Designing a minibinder against a bacterial DUF3168 domain-containing protein

The site on this bacterial DUF3168 domain-containing protein poses a problem of mixed chemistry. It consists mostly of β-strands and neighbouring loops, with aromatic rings lying among glutamines, histidines and acidic side chains. A binder has to cover the greasy parts without stranding polar groups away from water. All structures and outcomes here come from computer prediction, and none has been measured at the bench.

Target sequence: MIIRKIPMDAIQKGVFSILSTKQSTPVYDDVPSVMYDEDGNPILDEDENPIPVRLPYITLGAFTCKPSGNKTVDMSEISQQIHIWSDYSGKTEVNGIANDITAVLTSWPIDLSADGFEVMSQDVDFFEAFASKNDGYHGVLTFVSKIQNIGA

Starting binder sequence: SRYFESPLSQRDLVRFMRAITELGGRDLYAAFARQNSIEDFLDWLYDNGYYDEYDELSDVYQELLAR

The 67-residue binder meets the target through its N-terminal loop and its first two helices. Each variant is built on the working design, the best so far, and compared with it.

1. After G25->Y, the predicted affinity for the target is much lower. The binder's G25, in the loop between helices 1 and 2, only brushes target S132 and K133. Tyrosine lies against target W85, S132 and G136 and hydrogen-bonds to the backbone of S86 and Y137, but binder T21 loses its backbone bond to target K133. The turn may need glycine's small size or backbone freedom more than it needs extra contacts.

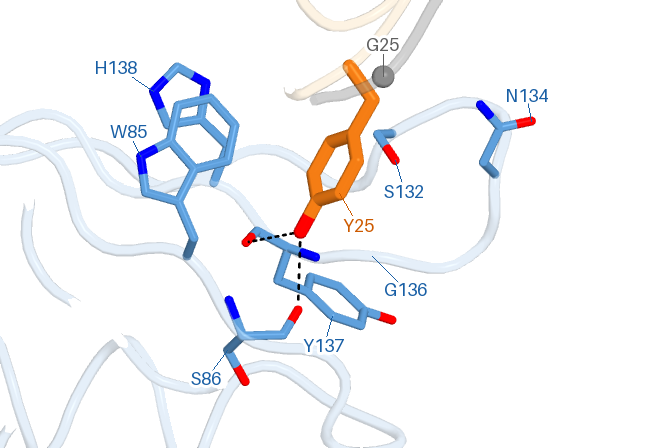
G25->Y near target W85, S86, S132 and Y137, with the old side chain gray, the new one orange and target residues blue. In every panel, a dashed line is a polar contact in that particular model; the text follows the consensus of the predictions, so the two can differ.

2. Carrying G25->P, the binder is predicted to be greatly impaired relative to the working design. It has no reliable placement on the target, so new contacts cannot be read. Proline locks the backbone and removes its amide hydrogen, which plausibly suits this turn poorly.

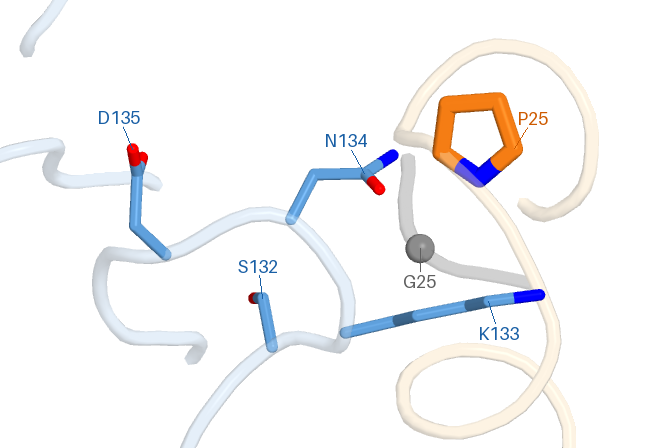
G25->P beside target S132, K133, N134 and D135.

3. The computed binding verdict on Y3->S + T21->Y + R26->L is much worsened. In the working design, binder Y3 in the N-terminal loop rests on target M8 and F63. Binder T21 in helix 1 fits against target F130, S132 and H138, hydrogen-bonding to H138 and, through its backbone, K133. Binder R26 in helix 2 lies along target L55 and W85 and bonds to Y57. With all three replaced, the docking is uncertain, and no single swap can be blamed.

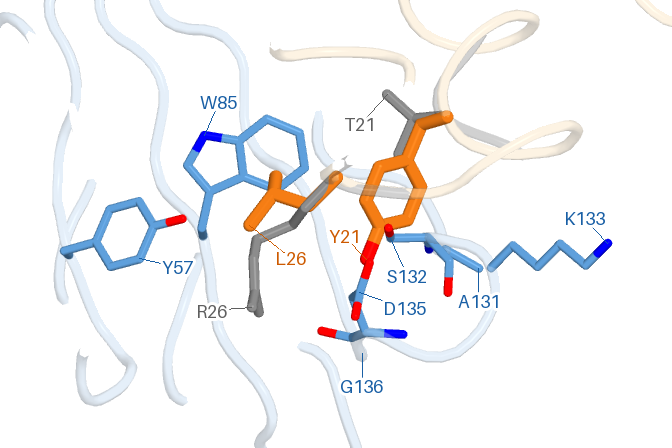
T21->Y + R26->L laid onto the earlier design's pose, near target Y57, W85, S132 and K133.

4. Under F4->Q, the modelled affinity hardly moves. The binder's F4, in the N-terminal loop, leans on target A62, whereas glutamine finds no lasting partner. Binder Q10 also loses its hydrogen bond to target S79. Neither contact seems to contribute much, and F4 stays for now.

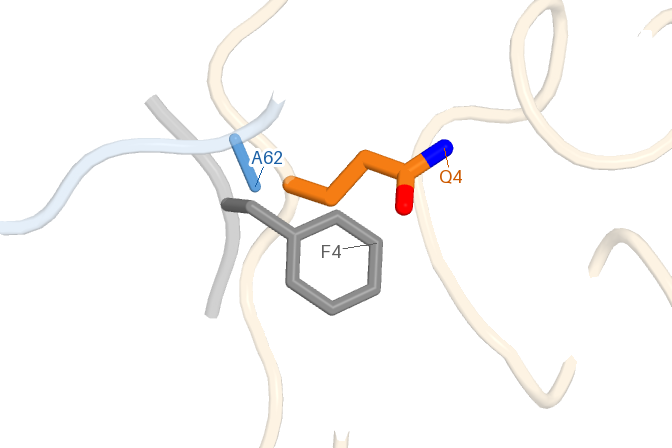
F4->Q beside target A62.

5. After S1->A + G25->E, the expected affinity is far lower. The binder's terminal S1 hydrogen-bonds to target Q12, bonds through its backbone to D29, and touches G61 and F63. Alanine lacks the hydroxyl, while glutamate puts bulk and charge into the glycine turn. No trustworthy pose emerges. The earlier swaps at position 25 suggest that it could explain the loss alone, leaving the serine's value unsettled.

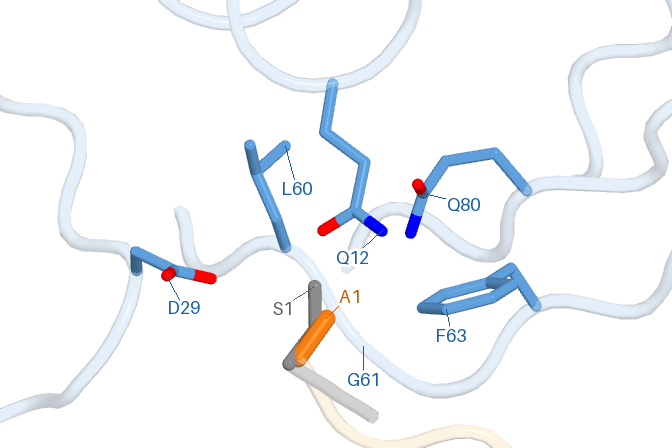
S1->A near target Q12, D29, G61 and F63.

6. With R2->I + Y3->L + R26->Q, the binder is severely impaired in predicted binding. At binder position 2, isoleucine only grazes target A62, much as arginine did. Leucine at position 3 meets target T64 instead of M8 and F63. Glutamine at position 26 keeps target W85 and the Y57 hydrogen bond but loses L55. Reduced nonpolar coverage in both regions is a plausible cause, and the Y57 bond does not make up for it.

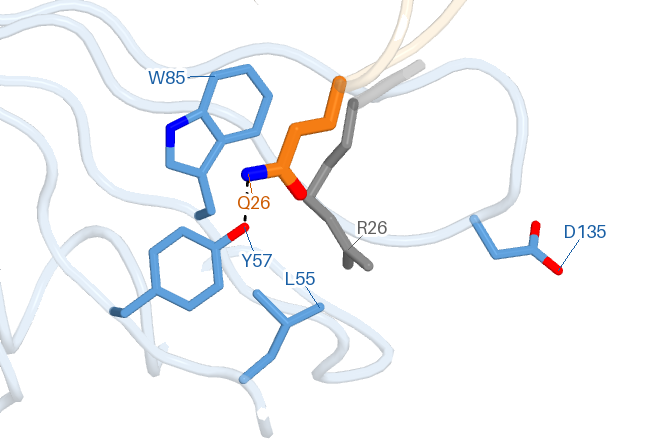
R26->Q among target L55, Y57, W85 and D135.

7. For R26->M, the computed verdict is worsened binding. Methionine lies against target L55, Y57 and W85, a fair imitation of arginine's hydrocarbon stem, but gives up the bond to Y57. A new hydrogen bond from binder Q10 to target T64 does not compensate. With the acidic target D135 nearby, I suspect the charged tip matters as well as the stem.

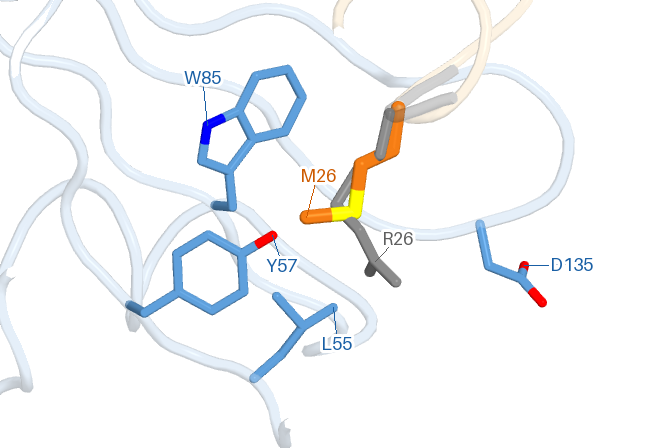
R26->M among target L55, Y57, W85 and D135.

8. Under E22->R, the predicted affinity stays about where it was. The binder's E22, late in helix 1, skims target F130, A131 and K133, and arginine skims just A131 and K133. Tolerating a charge reversal suggests a position largely exposed to solvent. The swap is not kept.

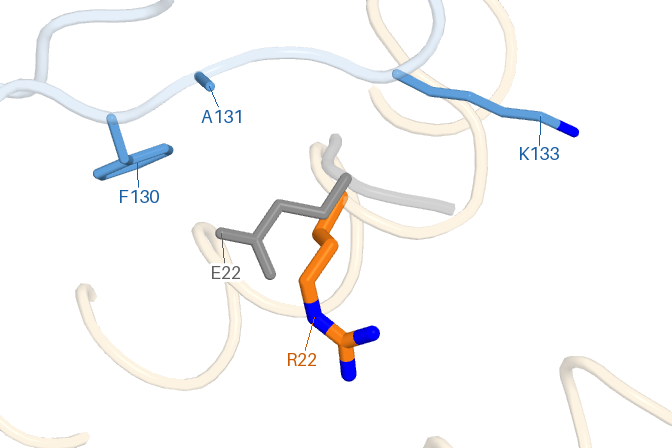
E22->R near target F130, A131 and K133.

9. After R11->V + G24->E, the modelled affinity is much lower. In binder helix 1, R11 lies across the ring of target F126, and valine loses that contact. At the helix end, glutamate forms a salt bridge with target K133, which glycine had scarcely touched, but binder T21 comes away from target F130 and S132. The new ion pair may come at the price of packing, although the two swaps cannot be separated.

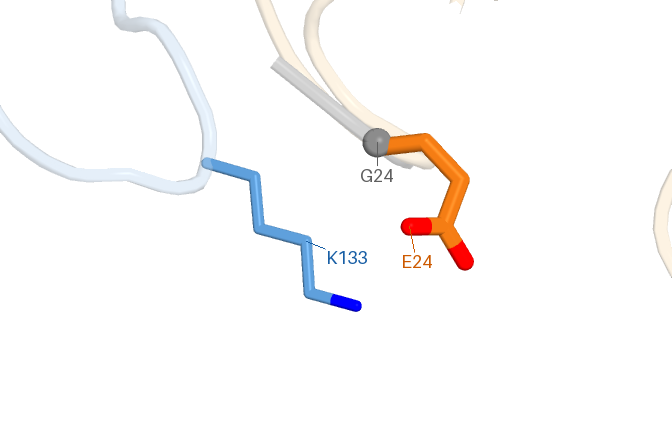
G24->E beside target K133.

10. Carrying R26->V, the binder is expected to bind less well than the working design. Short, branched valine retains only target W85, losing L55 and Y57. Binder Y29 and A30 now touch target V31, while Y29 leaves H138, as though helix 2 had shifted. As with methionine, a nonpolar side chain seems an incomplete substitute for arginine.

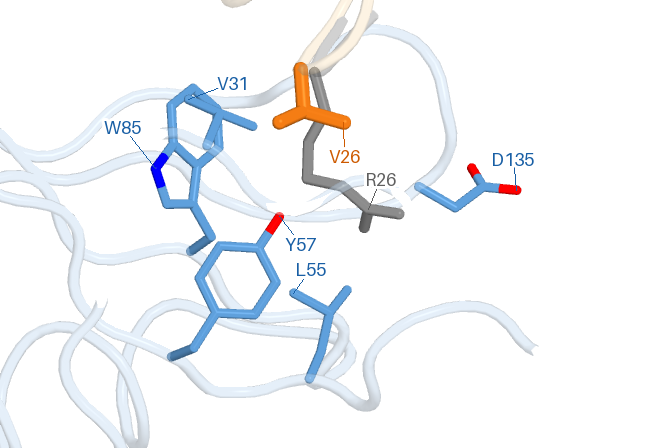
R26->V near target V31, L55, Y57 and W85.

11. The predicted verdict on R11->V + R18->I is sharply worsened binding. Valine again loses target F126. Further along binder helix 1, isoleucine keeps R18's contact with target F130 but cannot form its salt bridge to E128, which binder R15 takes over. Binder M17 and Y29 lose target H83 and H138, respectively. Both variants containing R11->V fare badly, which casts suspicion on that swap without isolating it.

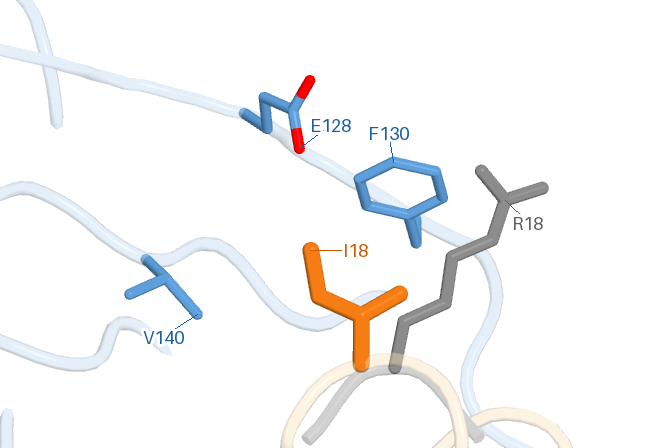
R18->I near target E128, F130 and V140.

12. Under A30->S + S37->T, the computed affinity is essentially unmoved. Binder position 30, in helix 2, and position 37, in a later loop, make no persistent target contact before or after. These modest changes apparently leave the interface alone, and neither is kept.

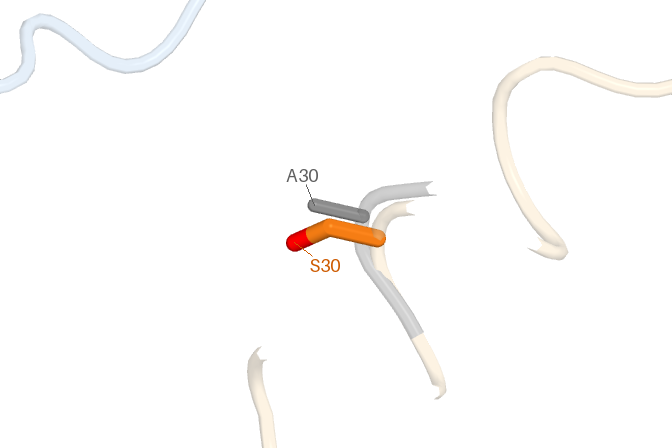
A30->S, with no target residue close enough to be drawn.

13. After L23->G, the predicted affinity is about the same. The binder's L23, near the end of helix 1, has only glancing contact with target K133, and glycine makes a backbone hydrogen bond to it. That gain may be offset by glycine's poorer support for a helix. The starting sequence remains the working design.

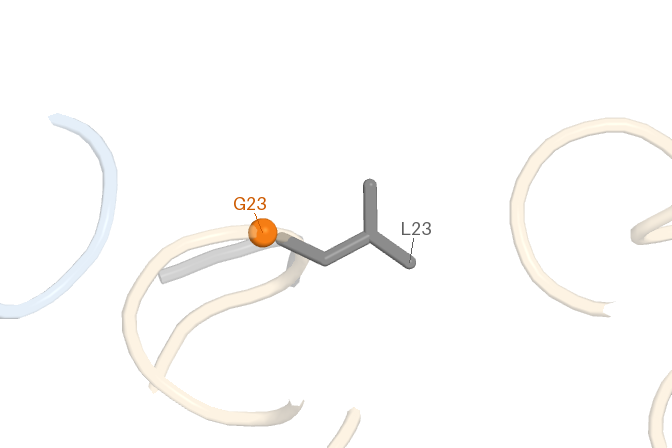
L23->G, with no target residue near enough to appear.

14. Carrying Q10->L + Q35->F, the binder is improved in predicted binding. In binder helix 1, Q10 hydrogen-bonds to target S79 and Q81, and leucine trades those bonds for packing against S79 and F126. Binder R2 and F4 gain backbone bonds to target F63, and S1 gains a hydrogen bond to D29. Binder loop position 35 stays off the target. Nonpolar burial at position 10 is the likelier explanation, though it is not tested alone. Both swaps enter the working design.

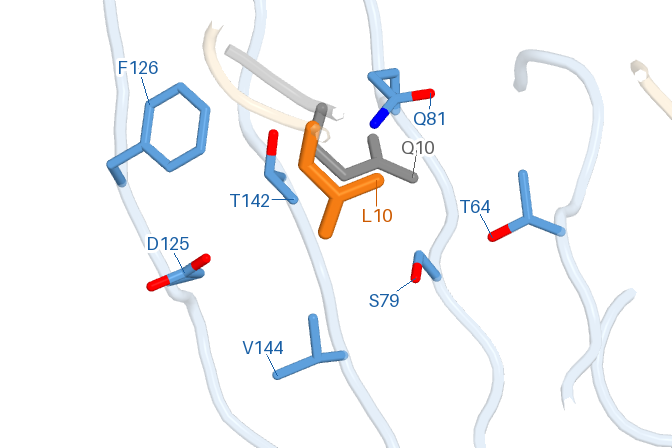
Q10->L near target T64, S79, Q81 and F126.

15. For M17->E, the computed verdict is improved binding. The binder's M17, midway along helix 1, rests against target Q81 and H83, whereas glutamate hydrogen-bonds to Q81. A carboxylate is a good acceptor for glutamine's amide, and Q81 had lost its bond to binder Q10, so the swap may satisfy that polar group. Binder L10 also gains target T64, while the N-terminal loop exchanges some contacts. E17 is carried forward.

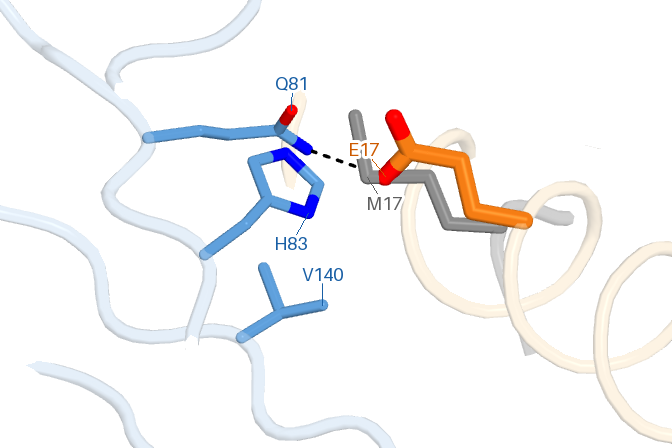
M17->E near target Q81, H83 and V140.

16. Under E17->N, the expected affinity moves downward. Asparagine is shorter and neutral, and it merely brushes target Q81, H83, F130 and H138, without the Q81 hydrogen bond. Binder S1 also loses its bond to target Q12 and its contact with L60. Polarity alone seems insufficient at position 17, where reach or charge probably counts too.

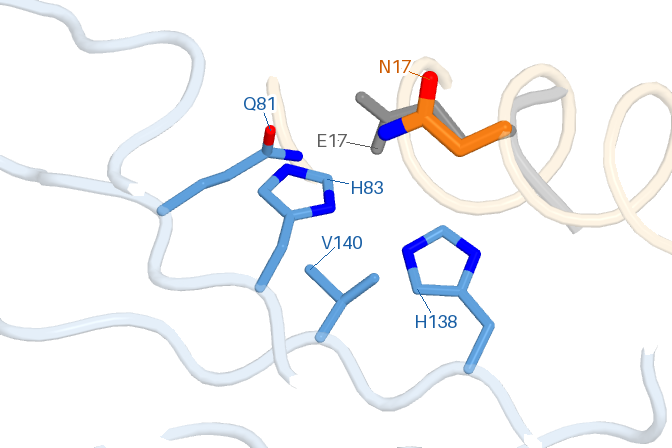
E17->N near target Q81, H83, H138 and V140.

17. After L13->R + T21->Y + E22->F, the predicted affinity is far lower. All three lie in binder helix 1, where L13 sits loosely by target A62 and Q81, E22 is peripheral, and T21 fits closely against target S132 and H138. The variant cannot be placed with confidence. Both variants with T21->Y end this way, so a large ring may not fit there, but each carries other swaps.

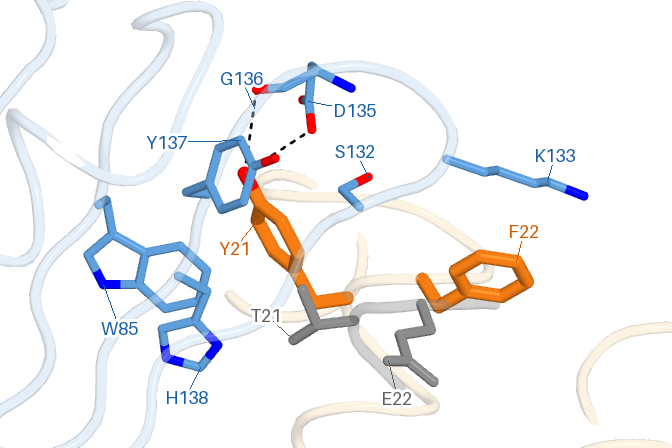
T21->Y + E22->F near target W85, S132, K133 and H138.

18. With L10->M + L13->F + E17->L, modelled binding is badly impaired relative to the working design. Along binder helix 1, methionine meets target Q81 and F126 in place of A62, T64 and S79, and phenylalanine presses on A62 and Q81. Leucine at position 17 touches target V140 but drops the Q81 hydrogen bond, and binder Y29 loses target H138. Crowding Q81 with nonpolar groups while removing its partner could explain the loss.

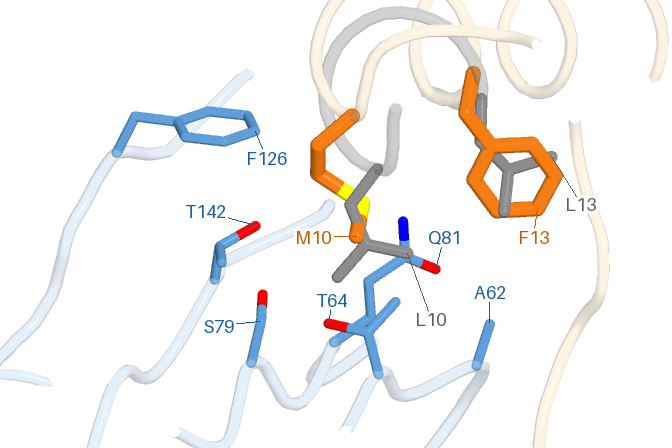
L10->M + L13->F near target A62, T64, S79, Q81 and F126.

19. The predicted verdict on F4->L + A30->R + N36->R is improved binding. Arginine at binder position 30 reaches from helix 2 to hydrogen-bond with the backbone of target V31 and P32, where alanine made no contact. Leucine at position 4 gives up target A62, and binder loop position 36 remains off the target. Binder T21 exchanges target F130 for W85, and R26 loses its bond to Y57. The new backbone bonds are the most direct explanation, though no variant isolates them. All three swaps are kept.

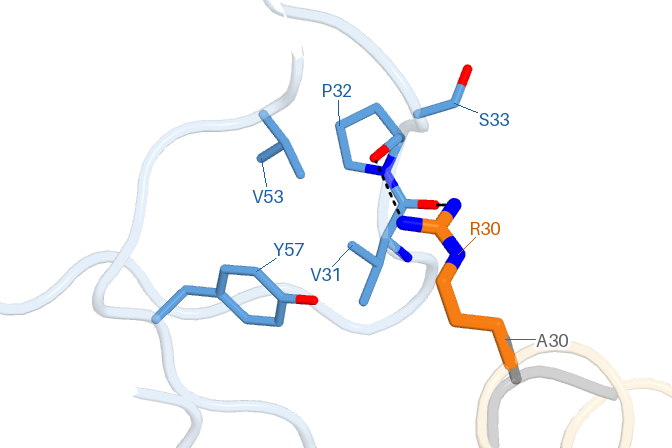
A30->R near target V31, P32 and S33.

The best design overall is variant 19, carrying F4->L + Q10->L + M17->E + A30->R + Q35->F + N36->R. It is predicted to bind far better than the starting design, with a confidently modelled interface.

Final binder sequence: SRYLESPLSLRDLVRFERAITELGGRDLYRAFARFRSIEDFLDWLYDNGYYDEYDELSDVYQELLAR

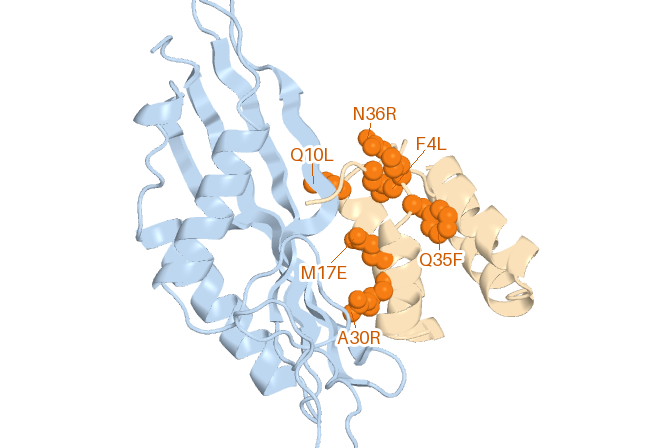
The whole final complex, with the target pale blue, the binder pale orange and side chains that differ from the start as orange spheres.

The predictions favor a binder that matches this surface patch by patch. Along binder helix 1, they favor leucine at position 10 against target A62, F63, T64 and S79, with V14 covering target F126 and V140. Position 17 does best with glutamate, which can reach target Q81. The compact binder T21 fits against target W85, S132 and H138 and hydrogen-bonds to H138 and the K133 backbone.

Arginines suit the places where a target ring lies beside an acid. In the final model, binder R11 pairs with target F126 and D125, R18 with F130 and E128, and R26 with W85 and D135, although only R26 is tested alone. Binder Y29 covers target H83, W85 and H138, and R30 reaches the backbone of the neighbouring target loop. At the binder's N-terminus, S1 bonds to target Q12, D29 and Q80, and R2 pairs backbone to backbone with G61.

The predictions argue against replacing binder G25, putting a nonpolar residue at position 26 or shortening E17 to asparagine. Less certainly, they disfavor a large ring at position 21, valine at position 11 and an all-nonpolar surface over target Q81. Binder positions 4, 22 and 23 appear more forgiving. Added contacts alone are a poor guide, since several variants gain them and are still predicted to bind worse.